Shaping a minibinder against a DUF2505 domain protein

The binder covers a surface of a DUF2505 domain-containing protein from Nigerium where helices, strands and loops meet, mixing hydrophobic side chains with polar and charged ones. The binder has 69 residues in three helices. Every structure and binding effect described here is predicted by computation, not measured.

Target sequence: MKLTARHHFKASPDRVLAMLTDPAFLAHACERLGAHSHEVTVDGEASGSPTTSTRAVVEAPSEVSRFIGKTLTVVQTVAWGPRTASGGRDGRLDIAVPGLPVTLTGAAALSGTDAETSIDYDGELTVNVPFVGRQIEEQAAPEITGVLNSQQAIGEEWLATH

Starting binder: SEADRAELQEILRKLRARQRRLKRDEGGSPAGKQAIAITKLFASIVDPNLQNDPAFEILVAELKRRAGR

Structure prediction before any mutation:
């Protein structure tokens, strides 16, 4: 199922990418999203083609903990390409929860001016459950979109205080 | 089986109650929204109204494997 989001920041593309590849920001975002613990890795410099990886451990609903354990790990990677001719960036986003048949994969397109940046996310939510995976995707998609949209505020607040 | 279906319906009822509580108490925060999304995902997975007979048997087998049954 296709999911889209657009984030807007009152900062240059270079400043926004610096934030998105800053280990301190990535750790902060994990915590704001409810992680009890996290691992953050940034490979490469923001001036090049950096790759970010986060592993965020969150509490599982107790009603299903007998089947999946007390915690879930959310793994996110973003592979950023080099700066484009227009001053933006293209990225590949991969989100998974190990042990569950759920992924969100897609593209990020960062563009803007010295004063403002937009990031366009175009992803595919996949629930790989036989017969009913599409129906599960449709049921979960509005709430997942709500999470994606809430992440914009985390970035805006960070930029205002850093 | 009928017992398995009743168990999944009880789990679903509890997950829906959790989602309502989260929306009421925590729905304004990013952490709350993520907890709501996770809860909704599991509620949708275990919902017997979304399952036909082959899908239900696959779900039950997977849950039993994870529980060690």
């Amino acid at each position: 199922m296709k999911l889209t989001a657009r984030h807007h920041f009152k900062a240059s593309p270079d400043r926004v990418l610096a934030m998105l590849t800053d280990p301190a920001f990535l750790a902060h975002a994990c915590e704001r999203l409810g992680a009890h613990s996290h691992e953050v890795t940034v490979d490469g410099e923001a001036s090049g083609s950096p790759t970010t990886s986060t592993r965020a451990v969150v509490e599982a609903p107790s009603e299903v903990s007998r089947f999946i354990g007390k915690t879930l790990t959310v793994v996110q990677t973003v592979a950023w390409g080099p700066r484009t001719a227009s001053g933006g960036r293209d990225g590949r986003l991969d989100i998974a929860v190990p042990g569950l048949p759920v992924t969100l994969t897609g593209a990020a397109a960062l563009s803007g001016t010295d004063a403002e940046t937009s990031i366009d996310y175009d992803g595919e939510l996949t629930v790989n459950v036989p017969f009913v995976g599409r129906q599960i995707e449709e049921q979960a998609a509005p709430e997942i979109t709500g999470v994606l949209n809430s992440q914009q505020a985390i970035g805006e607040e960070w930029l205002a205080t850093h | 089986s009928e017992a398995d279906r009743a168990e999944l319906q009880e789990i679903l009822r509890k997950l829906r109650a959790r989602q309502r509580r989260l929306k009421r108490d925590e729905g304004g925060s990013p952490a709350g929204k993520q907890a709501i999304a996770i809860t909704k995902l599991f509620a949708s997975i275990v919902d017997p109204n979304l399952q036909n007979d082959p899908a239900f048997e696959i779900l039950v087998a997977e849950l039993k494997r994870r529980a060690g049954r």

Each candidate mutates the running best, initially the starting binder, and is compared with it.

1. In the binder's second helix, K40 hydrogen-bonds to target Q139 and lies against target E143. What happens with K40Q? The modelled interface holds steady, and the mutation is not kept. Glutamine still touches E143, while binder S44 picks up a hydrogen bond to Q139, which may make up for the one lost.

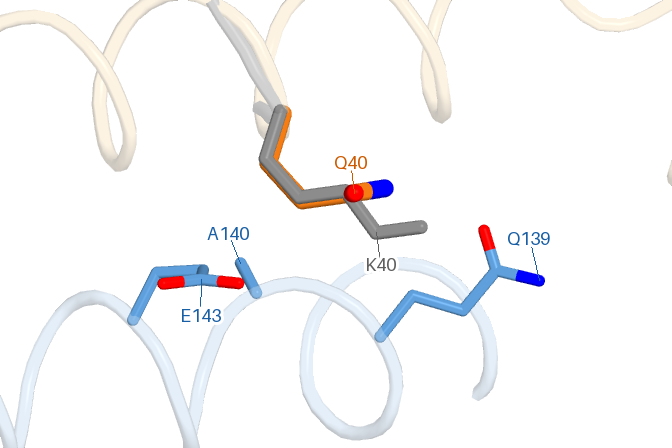
K40Q near target Q139, A140 and E143, with the old side chain gray, the new one orange and target residues blue. Throughout, dashed lines are the polar contacts of just the one model drawn; the text follows the consensus of the predictions, so the two can differ.

2. L63, in the third helix, rests on target F67. How does the larger aromatic side chain of L63W fare? It is expected to hurt, so leucine stays. Tryptophan keeps F67 and reaches target V64 too, but its rigid rings may fit poorly where the first helix also meets these residues.

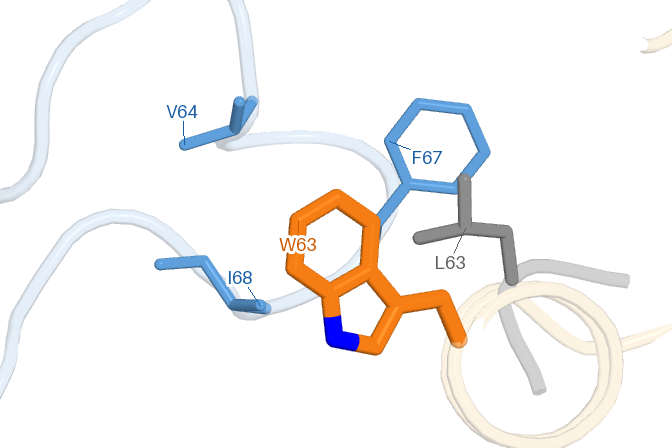
L63W with target V64, F67 and I68.

3. A31, in the second helix, makes a backbone-to-backbone hydrogen bond with target R32 and touches target L33, while P54, in the third, sits on target F131. What does A31R+P54A do? The modelled interface improves, and this candidate becomes the running best. R31 keeps the backbone bond and lies against target G34, and A54 still meets F131. Elsewhere, binder Q19 gains a hydrogen bond to target E143 and K40 loses its bond to target Q139. With both mutations arriving together, neither can claim the gain.

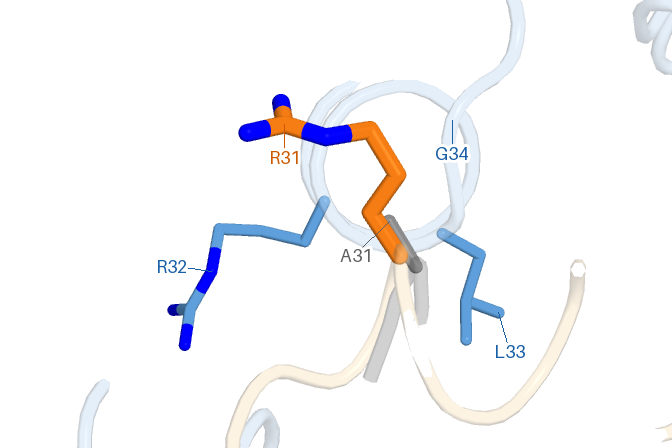
A31R with target R32, L33 and G34.

4. D47, in the second helix, only grazes target Q139. Does the longer, uncharged side chain of D47Q make a difference? The modelled interface is much the same, and D47 remains. Glutamine hydrogen-bonds to Q139, but binder Q19 loses its bond to target E143 and binder P48 slips off Q139, so the changes may cancel.

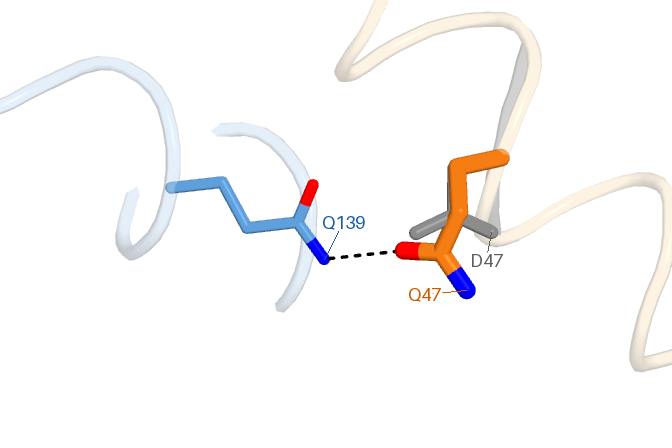
D47Q with target Q139.

5. K33, also in the second helix, sits just within reach of target G146, V147 and S150. What follows from K33H? It is expected neither to help nor to hurt, and is set aside. Histidine forms a hydrogen bond to S150, but such a bond plausibly gains little over the ones both partners could make with water.

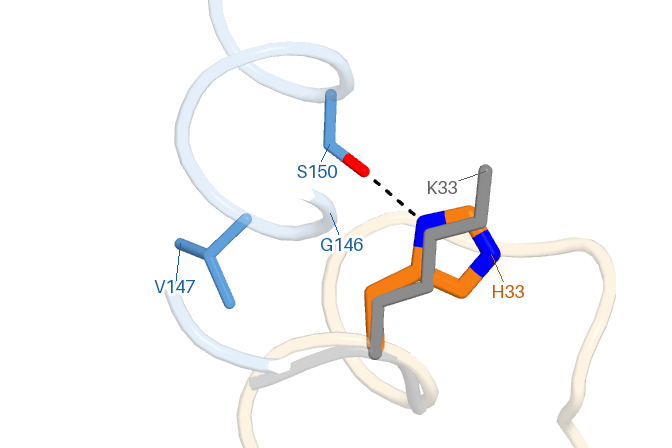
K33H with target G146, V147 and S150.

6. L41, in the second helix, contacts target V102, and A55, in the third, nestles against target F131 and V132. How does L41M+A55E compare? The modelled interface deteriorates, and the pair is dropped. Methionine extends to target V127 and A140, whereas glutamate keeps F131 but loses V132, and binder S44 lets go of target Q139. A charge beside a hydrophobic loop is a plausible cost, though the two effects cannot be separated.

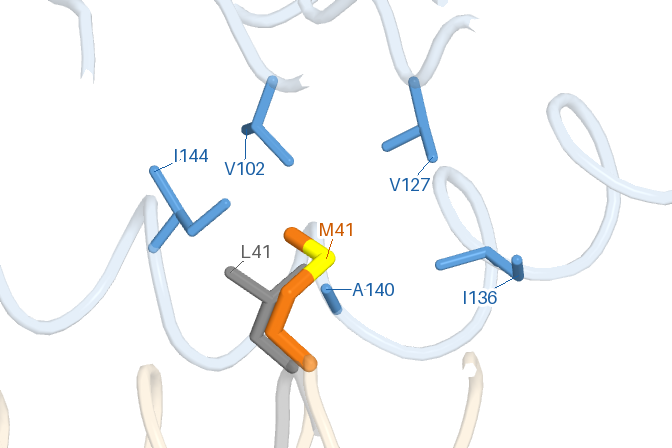
L41M with target V102, V127, I136, A140 and I144.

7. From the second helix, F42 reaches into a hydrophobic patch formed by target P61, V64, I68, L72 and L100. What comes of replacing its ring through F42M? Little changes in the modelled interface, and F42 stays. Methionine gives up I68 and L72 but holds the rest, suggesting that a flexible hydrophobic chain can serve here.

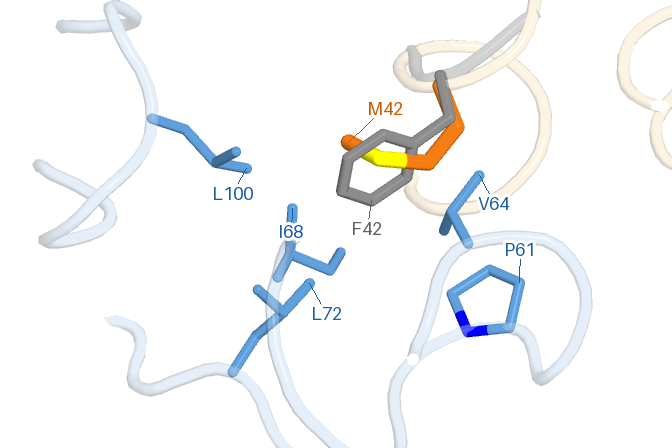
F42M with target P61, V64, I68, L72 and L100.

8. P48, late in the second helix, lies against target V132, Q135, I136 and Q139. What is the effect of P48L? This mutation is expected to help, and it joins A31R+P54A in the running best. Leucine touches the same residues, while binder I38 gains contact with target L72 and Q19 loses its bond to target E143. Leucine may fill the site more snugly or suit the helix better than proline, although the contacts alone do not settle why.

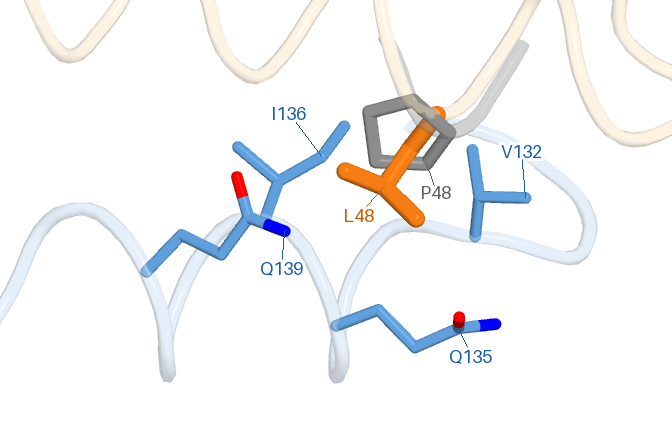
P48L with target V132, Q135, I136 and Q139.

9. N52, in the loop between the second and third helices, brushes target F131 and V132. How does a hydrophobic replacement, N52I, turn out? The modelled interface deteriorates sharply, so asparagine is retained. Isoleucine settles on V132, but binder A54 and A55 both lose F131, and A55 loses V132 as well. The branched side chain probably unseats the start of the third helix.

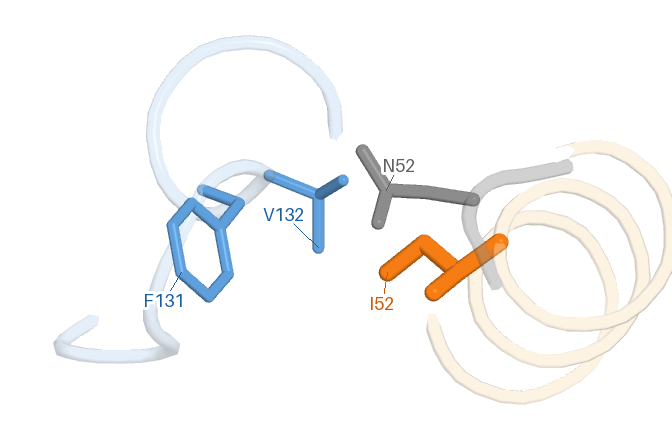
N52I with target F131 and V132.

10. In the second helix, Q34 hydrogen-bonds to the backbone of target L33, and A37 touches target E143. Where does Q34H+A37I lead? The pair is expected to hurt badly and is discarded. Histidine keeps the hydrogen bond and isoleucine adds target I144 and V147. However, the salt bridge from binder K23 to E143 disappears, as do the contacts of binder P30 with target R32 and binder I38 with target L72. The added bulk may shift the helix, though either mutation could be responsible.

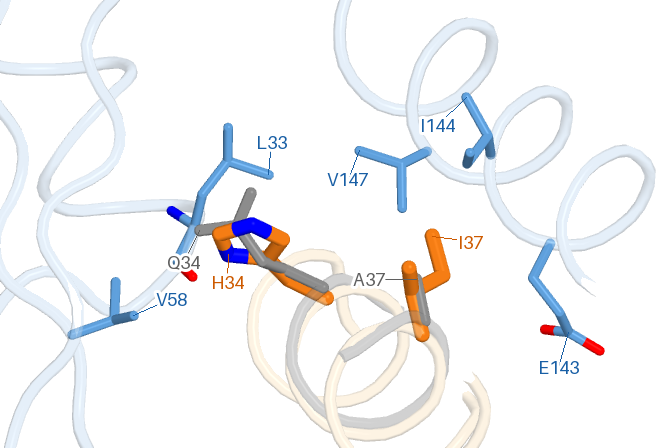
Q34H+A37I with target L33, V58, E143, I144 and V147.

11. R31 bonds through its backbone to target R32 and touches target G34, while F42 occupies the patch around target P61 and L100. What about R31A+F42L? The modelled interface comes out about level, leaving the running best as it is. Alanine preserves the backbone bond, and leucine holds target P61, I68 and L100 without V64 or L72. Binder K23 loses its salt bridge, while L41 gains target A140. Unless opposing effects cancel, neither the arginine nor the aromatic ring seems essential.

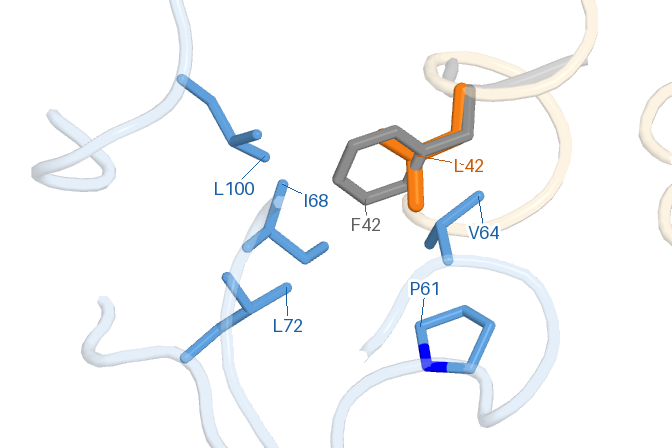
F42L with target P61, V64, I68, L72 and L100.

12. A55 sits against target F131 and V132, whereas R69, at the binder's C-terminus, has no lasting contact with the target. What does A55V+R69D bring? A large deterioration of the modelled interface follows, and neither mutation is kept. Valine trades V132 for target P130, and binder I58 loses both P130 and F131. D69 makes no stable contact either. Crowding at position 55 is the likelier cause, but the charge reversal cannot be excluded.

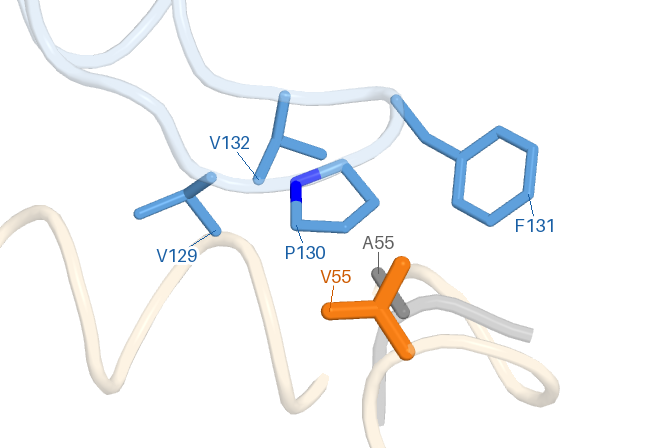
A55V with target V129, P130, F131 and V132.

13. Starting again from the alanine beside target F131 and V132, what does A55R do alone? It is expected to hurt severely, and A55 stays. Arginine keeps only F131, binder A54 loses that same residue, and binder R66 comes off target F67. Glutamate, valine and arginine all forfeit V132 despite their different chemistry, which suggests that size is the problem here.

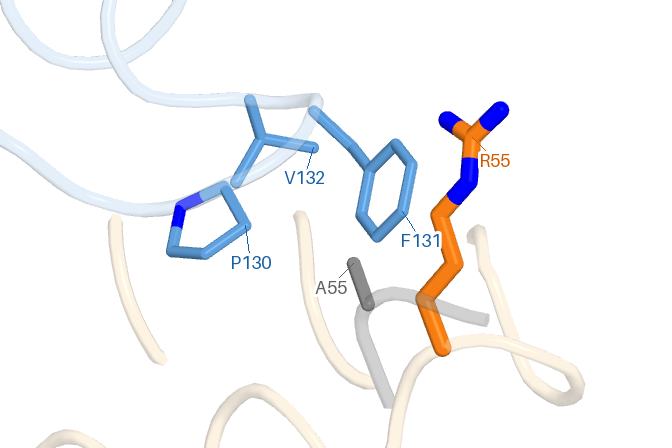
A55R with target P130, F131 and V132.

14. The terminal R69 has no regular partner on the target. Does removing its charge with R69Q matter? The modelled interface is essentially unchanged, and the mutation is not adopted. Glutamine finds no partner either, as fits a position outside the interface.

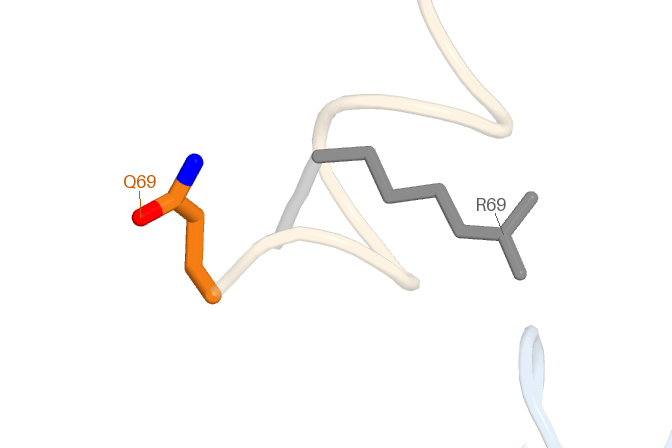
R69Q, with the old binder laid onto the new pose and no target residue close enough to draw.

15. Binder R66, in the third helix, lies on target F67 and hydrogen-bonds to the backbone of target G99. How does R66W perform? The modelled interface deteriorates, so arginine remains. Tryptophan contacts F67 and target I68 but loses the bond to G99. The extra hydrophobic contact apparently fails to replace that polar anchor.

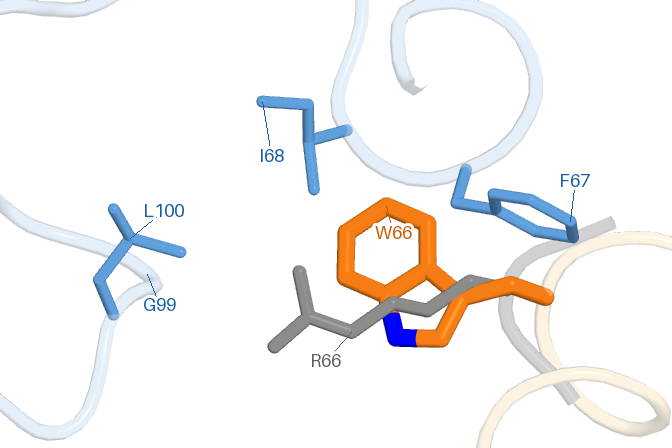
Binder R66W with target F67, I68, G99 and L100.

16. A37 touches target E143. What happens when A37I is made with Q34 left in place? It is expected to hurt, though less than the earlier pair did, and is not carried forward. Isoleucine adds target I144, but binder P30 loses target R32 and A55 loses target V132. Bulk here alone seems enough to disturb the fit at distant points.

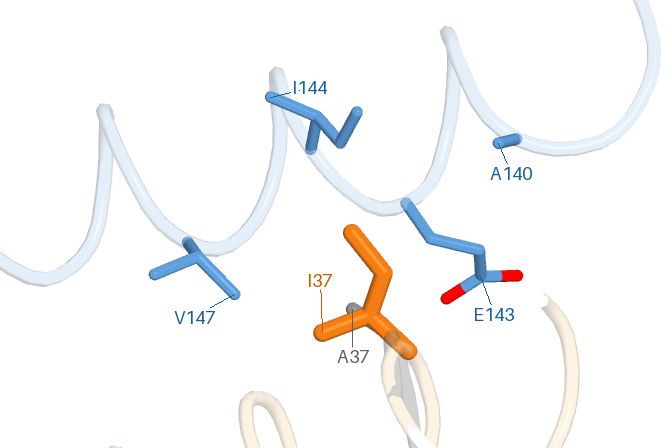
A37I with target A140, E143, I144 and V147.

17. R21, in the first helix, makes no sustained contact with the target. What is the result of R21K? No real change appears in the modelled interface, and R21 is kept. Lysine preserves the charge and likewise stays clear of the target, and the loss of binder S44's contact with target I136 has no evident cost.

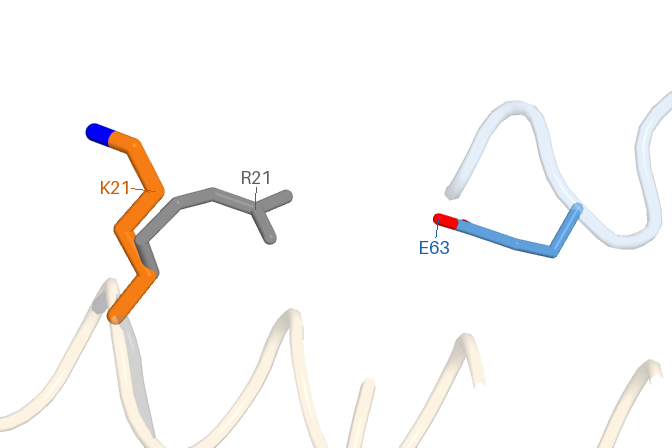
R21K with target E63.

The best design overall is the eighth candidate, carrying A31R+P48L+P54A. Its interface is confidently modelled and greatly improved over that of the starting binder.

Final binder: SEADRAELQEILRKLRARQRRLKRDEGGSPRGKQAIAITKLFASIVDLNLQNDAAFEILVAELKRRAGR

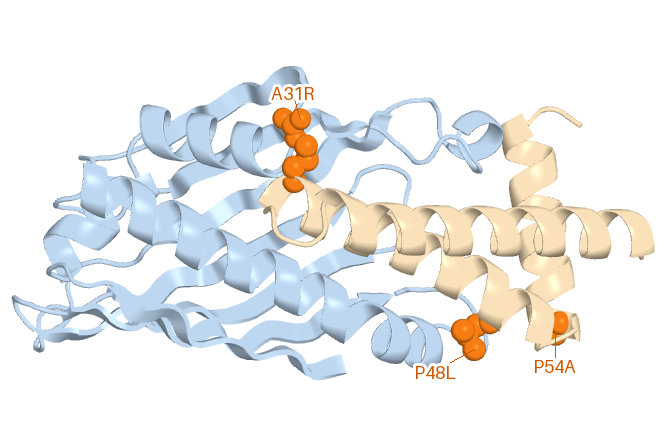
The final complex, with the target pale blue, the binder pale orange and the side chains that differ from the start as orange spheres.

The predictions favor a hydrophobic face on the binder's second helix. Position 42 covers the target's P61 and L100 patch with phenylalanine, methionine or, in a paired change, leucine. L41 meets target V102, I45 meets target I136, and leucine is preferred to proline at 48, beside target V132 and I136. In the third helix, A54, A55 and I58 fit against the loop bearing target F131, while L63 and A67 cover target F67.

Polar contacts frame this core: binder R66 bonds to the backbone of target G99, and binder positions 31 and 34 to the backbones of target R32 and L33. Salt bridges, not tested directly, join binder E7, R18 and K23 to target R66, E63 and E143, respectively. The polar swaps at binder positions 21, 33, 40, 47 and 69, made singly, are predicted to matter little.

The predictions favor keeping alanine at 37 and 55 and asparagine at 52, and avoiding tryptophan at 63 and 66. On this surface, a bulkier side chain that touches more of the target often does so at the expense of contacts already in place.